Mutating a nanobody against FliJ

The target is the flagellar export protein FliJ from Fodinicurvata: MNGLENLVRLKRWKLDEQRRALADLEALEEKLRHDLERLEEEIAQEKSAANADEEGSRIFPFYAATALKRRDRLWESLNKVSAETLQARDFVADAFEELKRYEQTLENMAQRRRDSLRKREQKEMDEIGLRLHRQRSGPGK

The starting nanobody, numbered sequentially along its chain: QVQLQESGGGLVQAGGSLRLSCAASGSITSFANMGWYRQAPGKQREFVAISSVRGTLYAGSVKGRFTISRDNAKNTVYLQMNSLEPEDTAVYYCNVESASGDYWGQGTQVTVSA

Modelled complex:
Amino acid sequence: MNGLENLVRLKRWKLDEQRRALADLEALEEKLRHDLERLEEEIAQEKSAANADEEGSRIFPFYAATALKRRDRLWESLNKVSAETLQARDFVADAFEELKRYEQTLENMAQRRRDSLRKREQKEMDEIGLRLHRQRSGPGK
Amino acid sequence: QVQLQESGGGLVQAGGSLRLSCAASGSITSFANMGWYRQAPGKQREFVAISSVRGTLYAGSVKGRFTISRDNAKNTVYLQMNSLEPEDTAVYYCNVESASGDYWGQGTQVTVSA
Repeated sequence: MNGLENLVRLKRWKLDEQRRALADLEALEEKLRHDLERLEEEIAQEKSAANADEEGSRIFPFYAATALKRRDRLWESLNKVSAETLQARDFVADAFEELKRYEQTLENMAQRRRDSLRKREQKEMDEIGLRLHRQRSGPGK
Repeated sequence: QVQLQESGGGLVQAGGSLRLSCAASGSITSFANMGWYRQAPGKQREFVAISSVRGTLYAGSVKGRFTISRDNAKNTVYLQMNSLEPEDTAVYYCNVESASGDYWGQGTQVTVSA
């Protein structure tokens, strides 16, 4: 019993820490998605501005070379974080299910103890009743 | 794949100190838990200490005497063991839990003489 209780405590602590790590990954994933969306909007806006006049048309290729490299780096970062986030979600889900199985085992063992104690107490009360009945009806008469 | 190498075990007198190290080779996810377990002769392996990215947890029997720390740049976890008692005698195992798997070291012997 004490060994199982200590194991459940450790597994719950681990699950809580993994949930916090997942939340951090999800926040970073969301930030990277927003950064990428903003960059793609910036690129589209600069392309439109470049089409509007000759000076913009001459500058855009230099802007675009840098902007596309930045987009590629953001994309790579997002792909890595998204893959890790998926792994973390699966890990949390599996750890949660495992924890629930151990918690159910612990509750089942505690319930069997309560049931056993209840049966002993009922047997003792039944025996007390039989003694009291015999005293009233016993051989004194 | 992750491979773990413990070091720093040995023989020490009661009241003494040891520092265990465990270096992980290979790729470990950013949310990996790194920790220490021990197994004394004739007993089951028991939890000693664990470090997540943010926090630590200790078994009651070692709290206040042992300190876990980690160097994420080196993928290394440490266990500083102070005020050692003969009851701390065991093989100490490093553990890394990550999404890619649950990895264990070979163990390092710690022996505390009275």

All structures and binding effects here are computed, so however plausible they look, they are predictions rather than measurements.

What happens when the binder's phenylalanine 31 in CDR1 and serine 52 in CDR2 both change to isoleucine? Result: the variant ranks far worse than the starting design, which remains the template. Phe31 lies against the target's Leu25, Glu84, Gln87, Ala88 and Phe91, while Ser52 rests on Trp13 and hydrogen bonds to Glu17. Isoleucine offers neither a broad ring nor a hydroxyl, and no reliable pose emerges, though either mutation could be responsible.

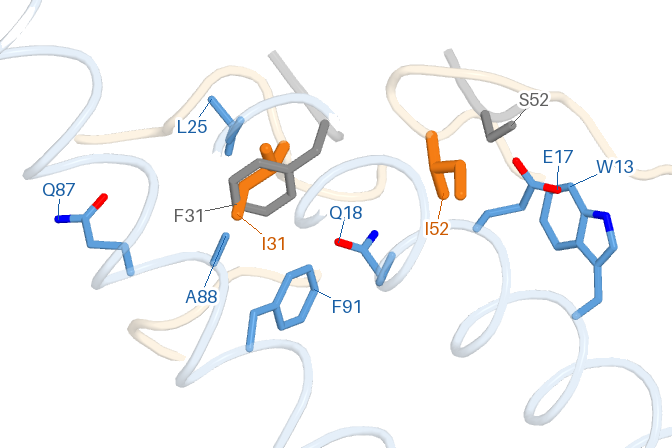
Isoleucines 31 and 52 with the target's Trp13, Glu17, Leu25 and Phe91, showing old side chains in gray, new ones in orange and target residues in blue. Each close-up shows one of several predicted models, with close polar atoms joined by dashes; the text follows the consensus of the predictions, so the two can differ.

How about glycine 55 to phenylalanine with tyrosine 58 to glutamine, both in CDR2? Result: the predicted effect is strongly negative. Gly55 only grazes the target's Trp13 and Glu17, and Tyr58 its Arg9. Such light contacts do not explain why the variant cannot be placed with confidence, but the loop may need glycine's flexibility.

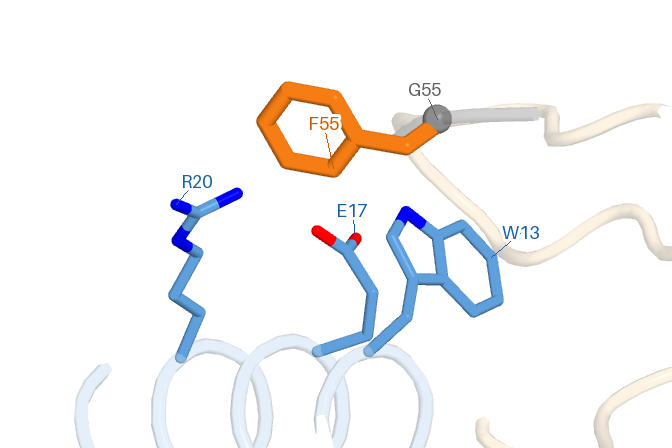
Glycine 55 to phenylalanine, overlaid on the template's pose near the target's Trp13, Glu17 and Arg20.

What of serine 52 to threonine and leucine 57 to isoleucine? Result: this pair underperforms badly in silico. In the template, Ser52 meets the target's Trp13 and Glu17, and Leu57 covers Leu10 and Trp13. Both replacements branch next to the backbone, which might crowd this part of CDR2 and account for the uncertain pose.

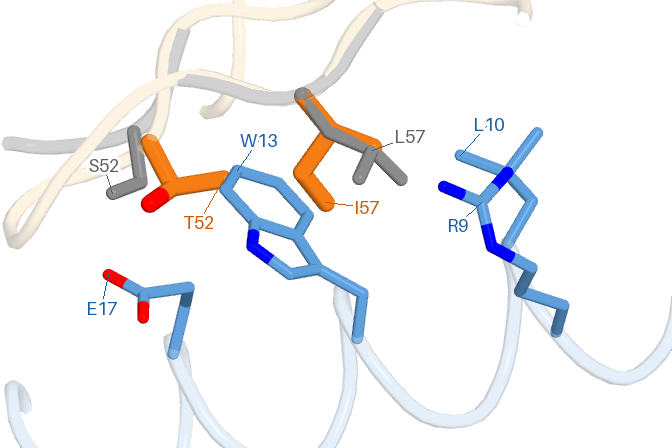
Thr52 and Ile57, overlaid on the template's pose with the target's Leu10, Trp13 and Glu17.

Next, how do isoleucine 50 to threonine and leucine 57 to phenylalanine fare? Result: they are expected to reduce affinity sharply, and no convincing complex forms. Ile50 sits against the target's Trp13 and Lys14, alongside Leu57. Threonine removes hydrophobic surface and phenylalanine adds a rigid ring, so either could spoil the fit around Trp13.

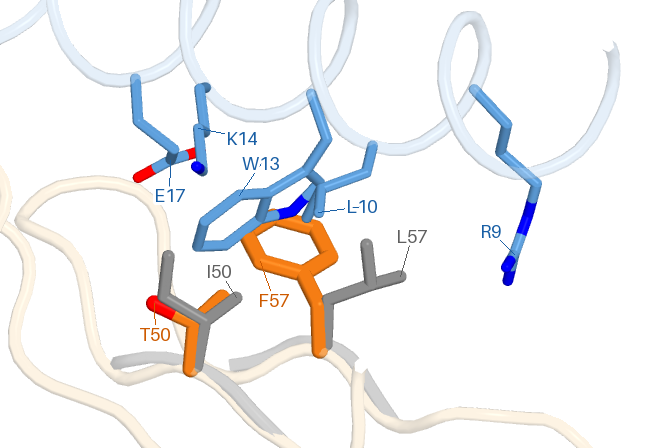
Thr50 and Phe57, overlaid on the template's pose with the target's Leu10, Trp13 and Lys14.

What follows from serine 51 to isoleucine and arginine 54 to aspartate in CDR2? Result: the variant ranks much worse, with no dependable pose. Ser51 hardly reaches the target's Trp13, but Arg54 forms a salt bridge with its Asp24. A negative charge facing this acidic stretch of helix is a plausible cause.

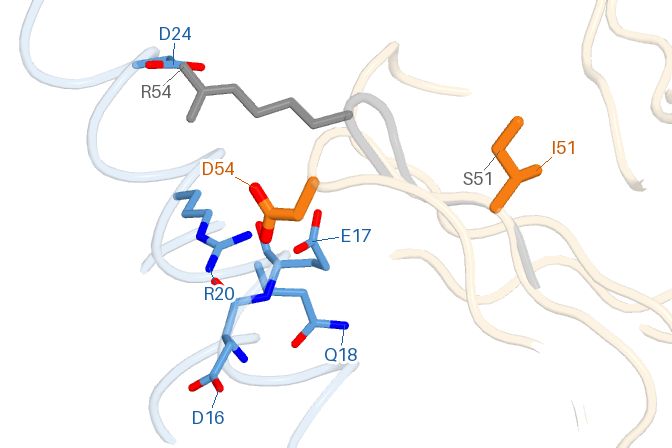
Ile51 and Asp54, overlaid on the template's pose near the target's Glu17, Arg20 and Asp24.

And threonine 29 to tyrosine in CDR1, with glutamate 97 to isoleucine in CDR3? Result: a large drop in affinity is predicted. Thr29 only brushes the target's Glu84 and Gln87, whereas Glu97 makes a salt bridge with its Lys14. Isoleucine cannot pair with that charge, which may be why the modelled binder finds no settled position.

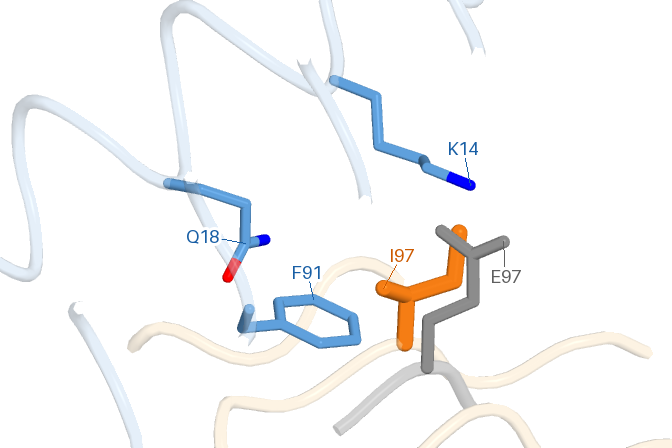
Glutamate 97 to isoleucine, with the target's Lys14, Gln18 and Phe91.

What does isoleucine 50 to tryptophan do alongside serine 52 to isoleucine? Result: the variant falls far below the template in silico. Both original residues contact the target's Trp13, and both replacements are larger. With no trustworthy pose to inspect, crowding is only a guess.

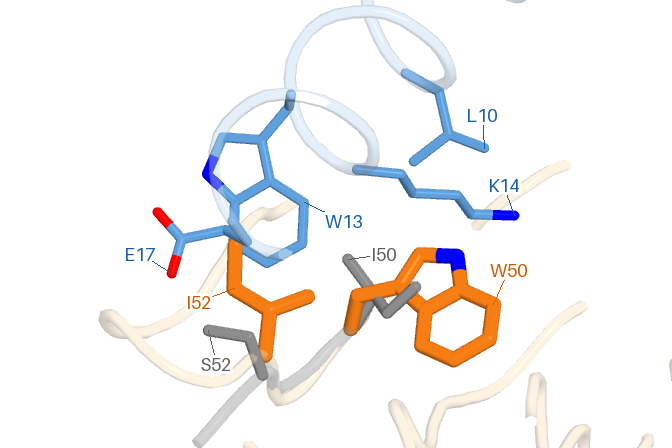
Trp50 and Ile52, overlaid on the template's pose with the target's Trp13, Lys14 and Glu17.

How does CDR2 respond to serine 51 to leucine and threonine 56 to methionine? Result: the predicted effect is heavily negative, and the pose is unresolved. Both original residues make only glancing contact with the target's Trp13, so the interface offers little explanation. They may help shape the loop instead.

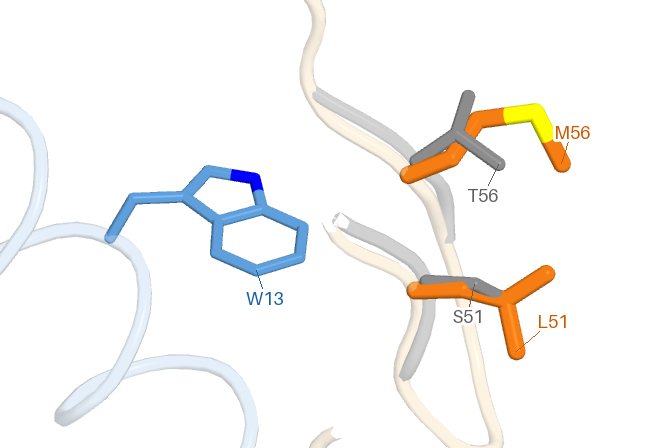
Leu51 and Met56 with the target's Trp13.

What comes of serine 30 to lysine in CDR1 and serine 98 to threonine in CDR3? Result: the variant ranks better and becomes the template. Ser30 hydrogen bonded to the target's Glu84, and Lys30 forms a salt bridge there, a natural match of charges. Thr98, like the serine, just skims the target's Phe91. Elsewhere, the binder's Phe31 gains a backbone hydrogen bond to Gln18, Ala32 settles against Phe91, and Val53 against Gln18. In exchange, its Tyr37 loses a hydrogen bond to Lys14, Arg54 leaves Asp24, and Leu57 leaves Leu10. Lysine looks the likelier contributor, but neither mutation is tested alone.

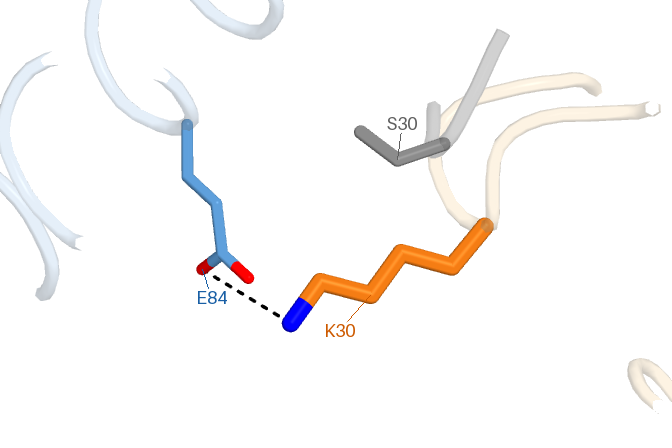
Serine 30 to lysine beside the target's Glu84, with the previous binder overlaid on the new pose.

With Lys30 and Thr98 carried forward, what about leucine 57 to isoleucine and glutamate 97 to tryptophan? Result: this ranks far worse and yields no credible pose. Leu57 lies on the target's Trp13, and Glu97 pairs with its Lys14 while sitting near the like-charged Glu98. Tryptophan would remove that repulsion but also the salt bridge, which both replacements tried at 97 give up.

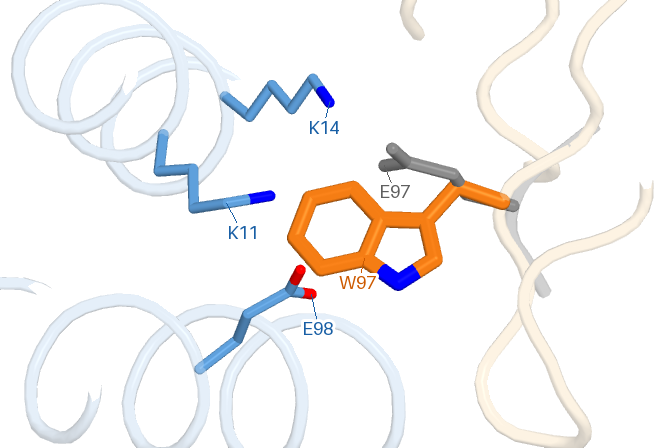
Glutamate 97 to tryptophan, overlaid on the template's pose with the target's Lys11, Lys14 and Glu98.

How do phenylalanine 31 to methionine and glycine 55 to glutamate compare? Result: they are expected to reduce affinity greatly, and the binder's placement becomes uncertain. Flexible methionine may fill the target's Leu25, Ala88 and Phe91 patch less well than a ring. Gly55 now makes a backbone hydrogen bond to the target's Glu17, so glutamate could also bring like charges together.

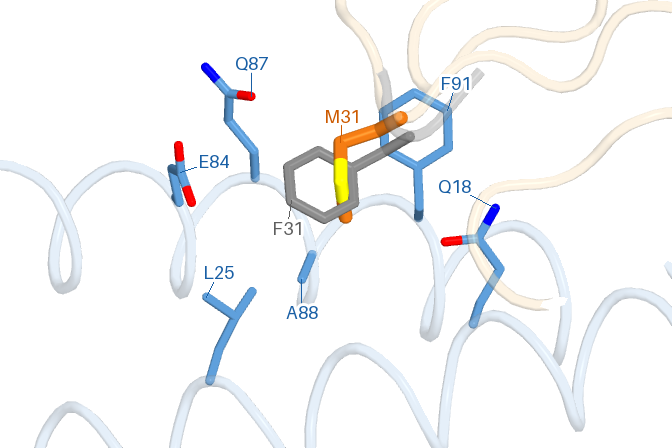
Phenylalanine 31 to methionine, overlaid on the template's pose with the target's Leu25, Ala88 and Phe91.

What if serine 52 goes to glycine and glycine 55 to serine? Result: the variant underperforms in silico. Gly52 keeps only a faint touch on the target's Trp13 and Glu17, while Ser55 hydrogen bonds to both. The pose shifts, bringing the binder's Asn33 onto Trp13, Ile50 onto Leu10 and the Val53 backbone into a bond with Glu17. However, Lys30 loses Glu84, and Phe31 loses Gln18 and Leu25. The new contacts apparently do not repay these CDR1 losses.

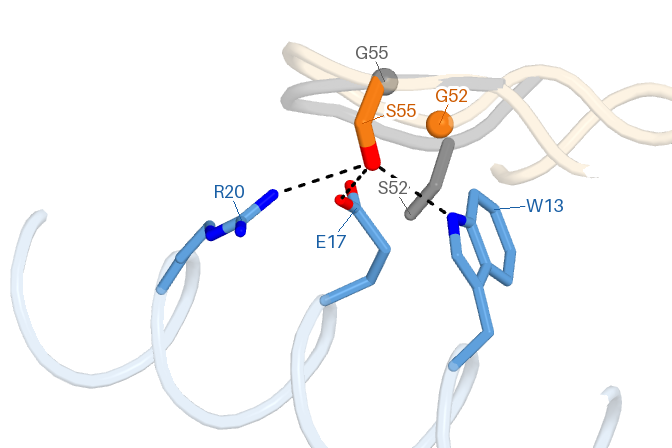
Gly52 and Ser55 near the target's Trp13, Glu17 and Arg20, with the template overlaid on the variant's pose.

What is the effect of threonine 29 to glutamine with serine 100 to isoleucine in CDR3? Result: the ranking is much worse. In this template, Thr29 hydrogen bonds to the target's Gln87 and leans on Phe91, while Ser100 grazes Asp94. Neither replacement holds a lasting contact. The binder slides, with Ile50 and Leu57 reaching the target's Leu10 and the Tyr58 backbone bonding to Arg9. Again Lys30 loses Glu84 and Phe31 loses Gln18 and Leu25, suggesting that these contacts matter.

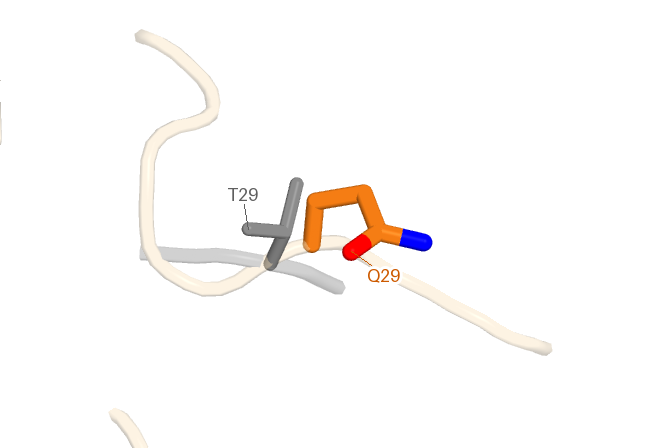
Threonine 29 to glutamine, with the template overlaid on the variant's pose and no target residue near enough to draw.

Where do phenylalanine 31 to tyrosine and glycine 55 to proline lead? Result: the predicted effect is severely negative, without a well-defined complex. Tyrosine adds a hydroxyl to the ring facing the target's hydrophobic Leu25 and Ala88. Proline stiffens the loop and lacks a backbone NH, possibly breaking Gly55's bond to the target's Glu17.

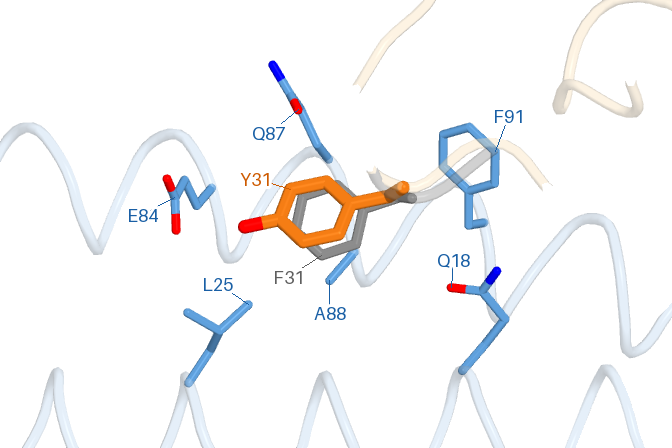
Phenylalanine 31 to tyrosine, overlaid on the template's pose with the target's Leu25, Ala88 and Phe91.

How about asparagine 33 to lysine in CDR1 and valine 53 to alanine in CDR2? Result: the pair ranks far below the template, and its pose is unreliable. Asn33 lightly touches the target's Lys14 and Gln18, so lysine might be repelled by Lys14. Alanine would probably give up some of Val53's packing against the target's Gln18 and Ala21.

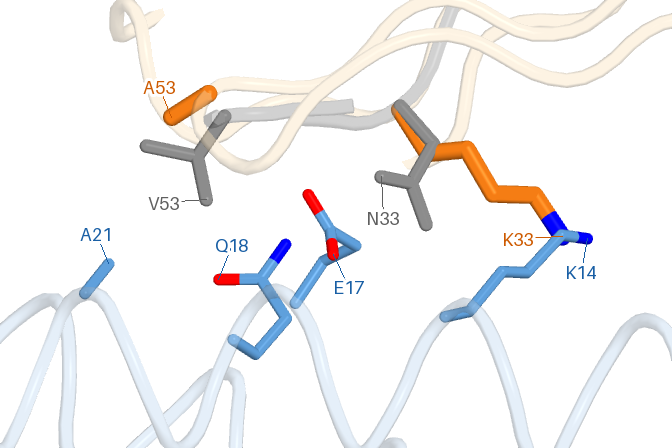
Lys33 and Ala53, overlaid on the template's pose with the target's Lys14, Gln18 and Ala21.

What happens with serine 52 to alanine and alanine 99 to valine in CDR3? Result: this variant is expected to enhance affinity and takes over as the template. Ala52 keeps the packing on the target's Trp13 and Glu17, so the hydroxyl seems dispensable. Ala99 rested on the target's Phe91, and the larger Val99 also reaches Asp90 and Asp94. The binder's Arg54 gains a backbone hydrogen bond to Glu17, and its Glu97 is no longer close to the target's Glu98. The extra packing may explain the gain, though the mutations are not separated.

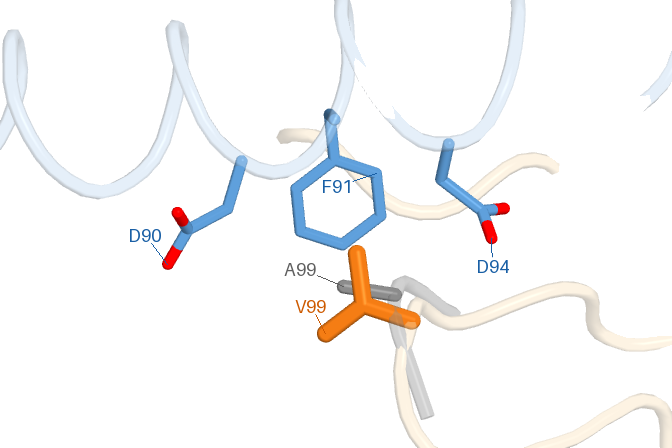
Alanine 99 to valine with the target's Asp90, Phe91 and Asp94.

Keeping that template, what of arginine 54 to tyrosine and valine 99 to asparagine? Result: it underperforms by a wide margin in silico. Arg54 forms a salt bridge with the target's Glu17 and lies along Ala21 and Arg20, despite the latter's like charge. The variant docks differently, with Tyr54 hydrogen bonding to the target's Arg71 and resting on Trp75, while Asn99 has no stable partner. Losing both the charge and valine's hydrophobic contact probably undermines the original site.

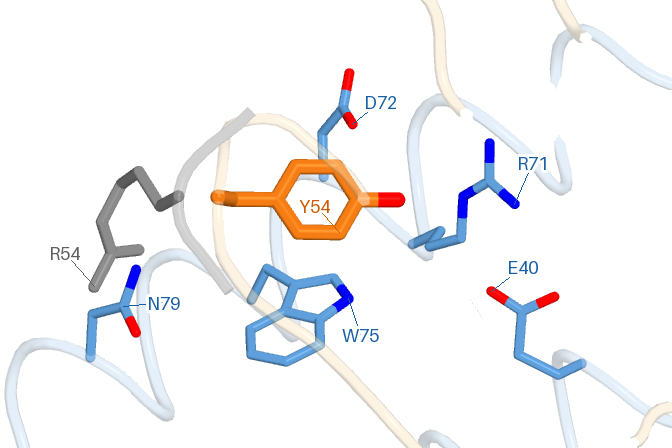
Arginine 54 to tyrosine near the target's Arg71 and Trp75, with the template overlaid on the variant's pose.

And alanine 52 to proline with leucine 57 to alanine? Result: the variant ranks far worse and cannot be docked confidently. Both original residues lie against the target's Trp13. Proline may distort CDR2, while alanine at 57 would leave less side chain to cover that ring.

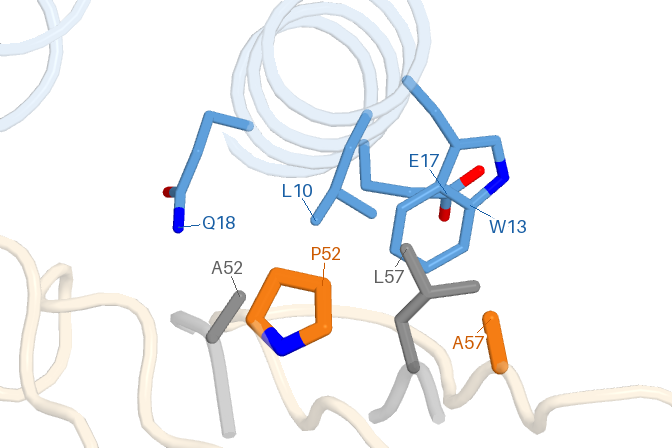
Pro52 and Ala57, overlaid on the template's pose with the target's Leu10, Trp13 and Glu17.

The best design carries Lys30, Ala52, Thr98 and Val99. It ranks far better than the start and has a confidently predicted interface: QVQLQESGGGLVQAGGSLRLSCAASGSITKFANMGWYRQAPGKQREFVAISAVRGTLYAGSVKGRFTISRDNAKNTVYLQMNSLEPEDTAVYYCNVETVSGDYWGQGTQVTVSA

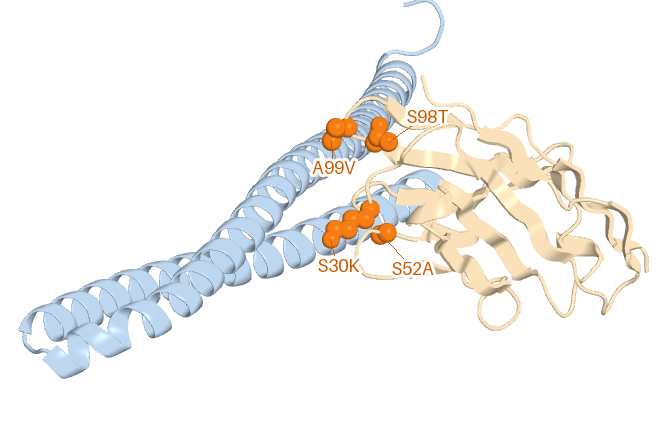
The final complex, with the target in pale blue, the binder in pale orange and the side chains that differ from the start as orange spheres.

The predictions favor a binder that grips two helical stretches of FliJ. Around the target's Phe91, they favor phenylalanine at binder position 31, which also reaches Leu25, a compact hydrophobic valine at 99, and threonine at 29 to bond with Gln87. Around the target's Trp13, they favor aliphatic Ile50 and Leu57, a small alanine at 52 and glycine at 55, with Val53 against Ala21. The preferred charges are complementary: the binder's Lys30 for Glu84, Arg54 for Glu17 and Glu97 for Lys14.

Since all mutations come in pairs, individual preferences remain inferences. The computed results argue against bulky or branched side chains at 52, removing those charges, replacing Phe31, Gly55 or Leu57 even with similar residues, and gaining CDR2 contacts at the expense of CDR1's hold on the target.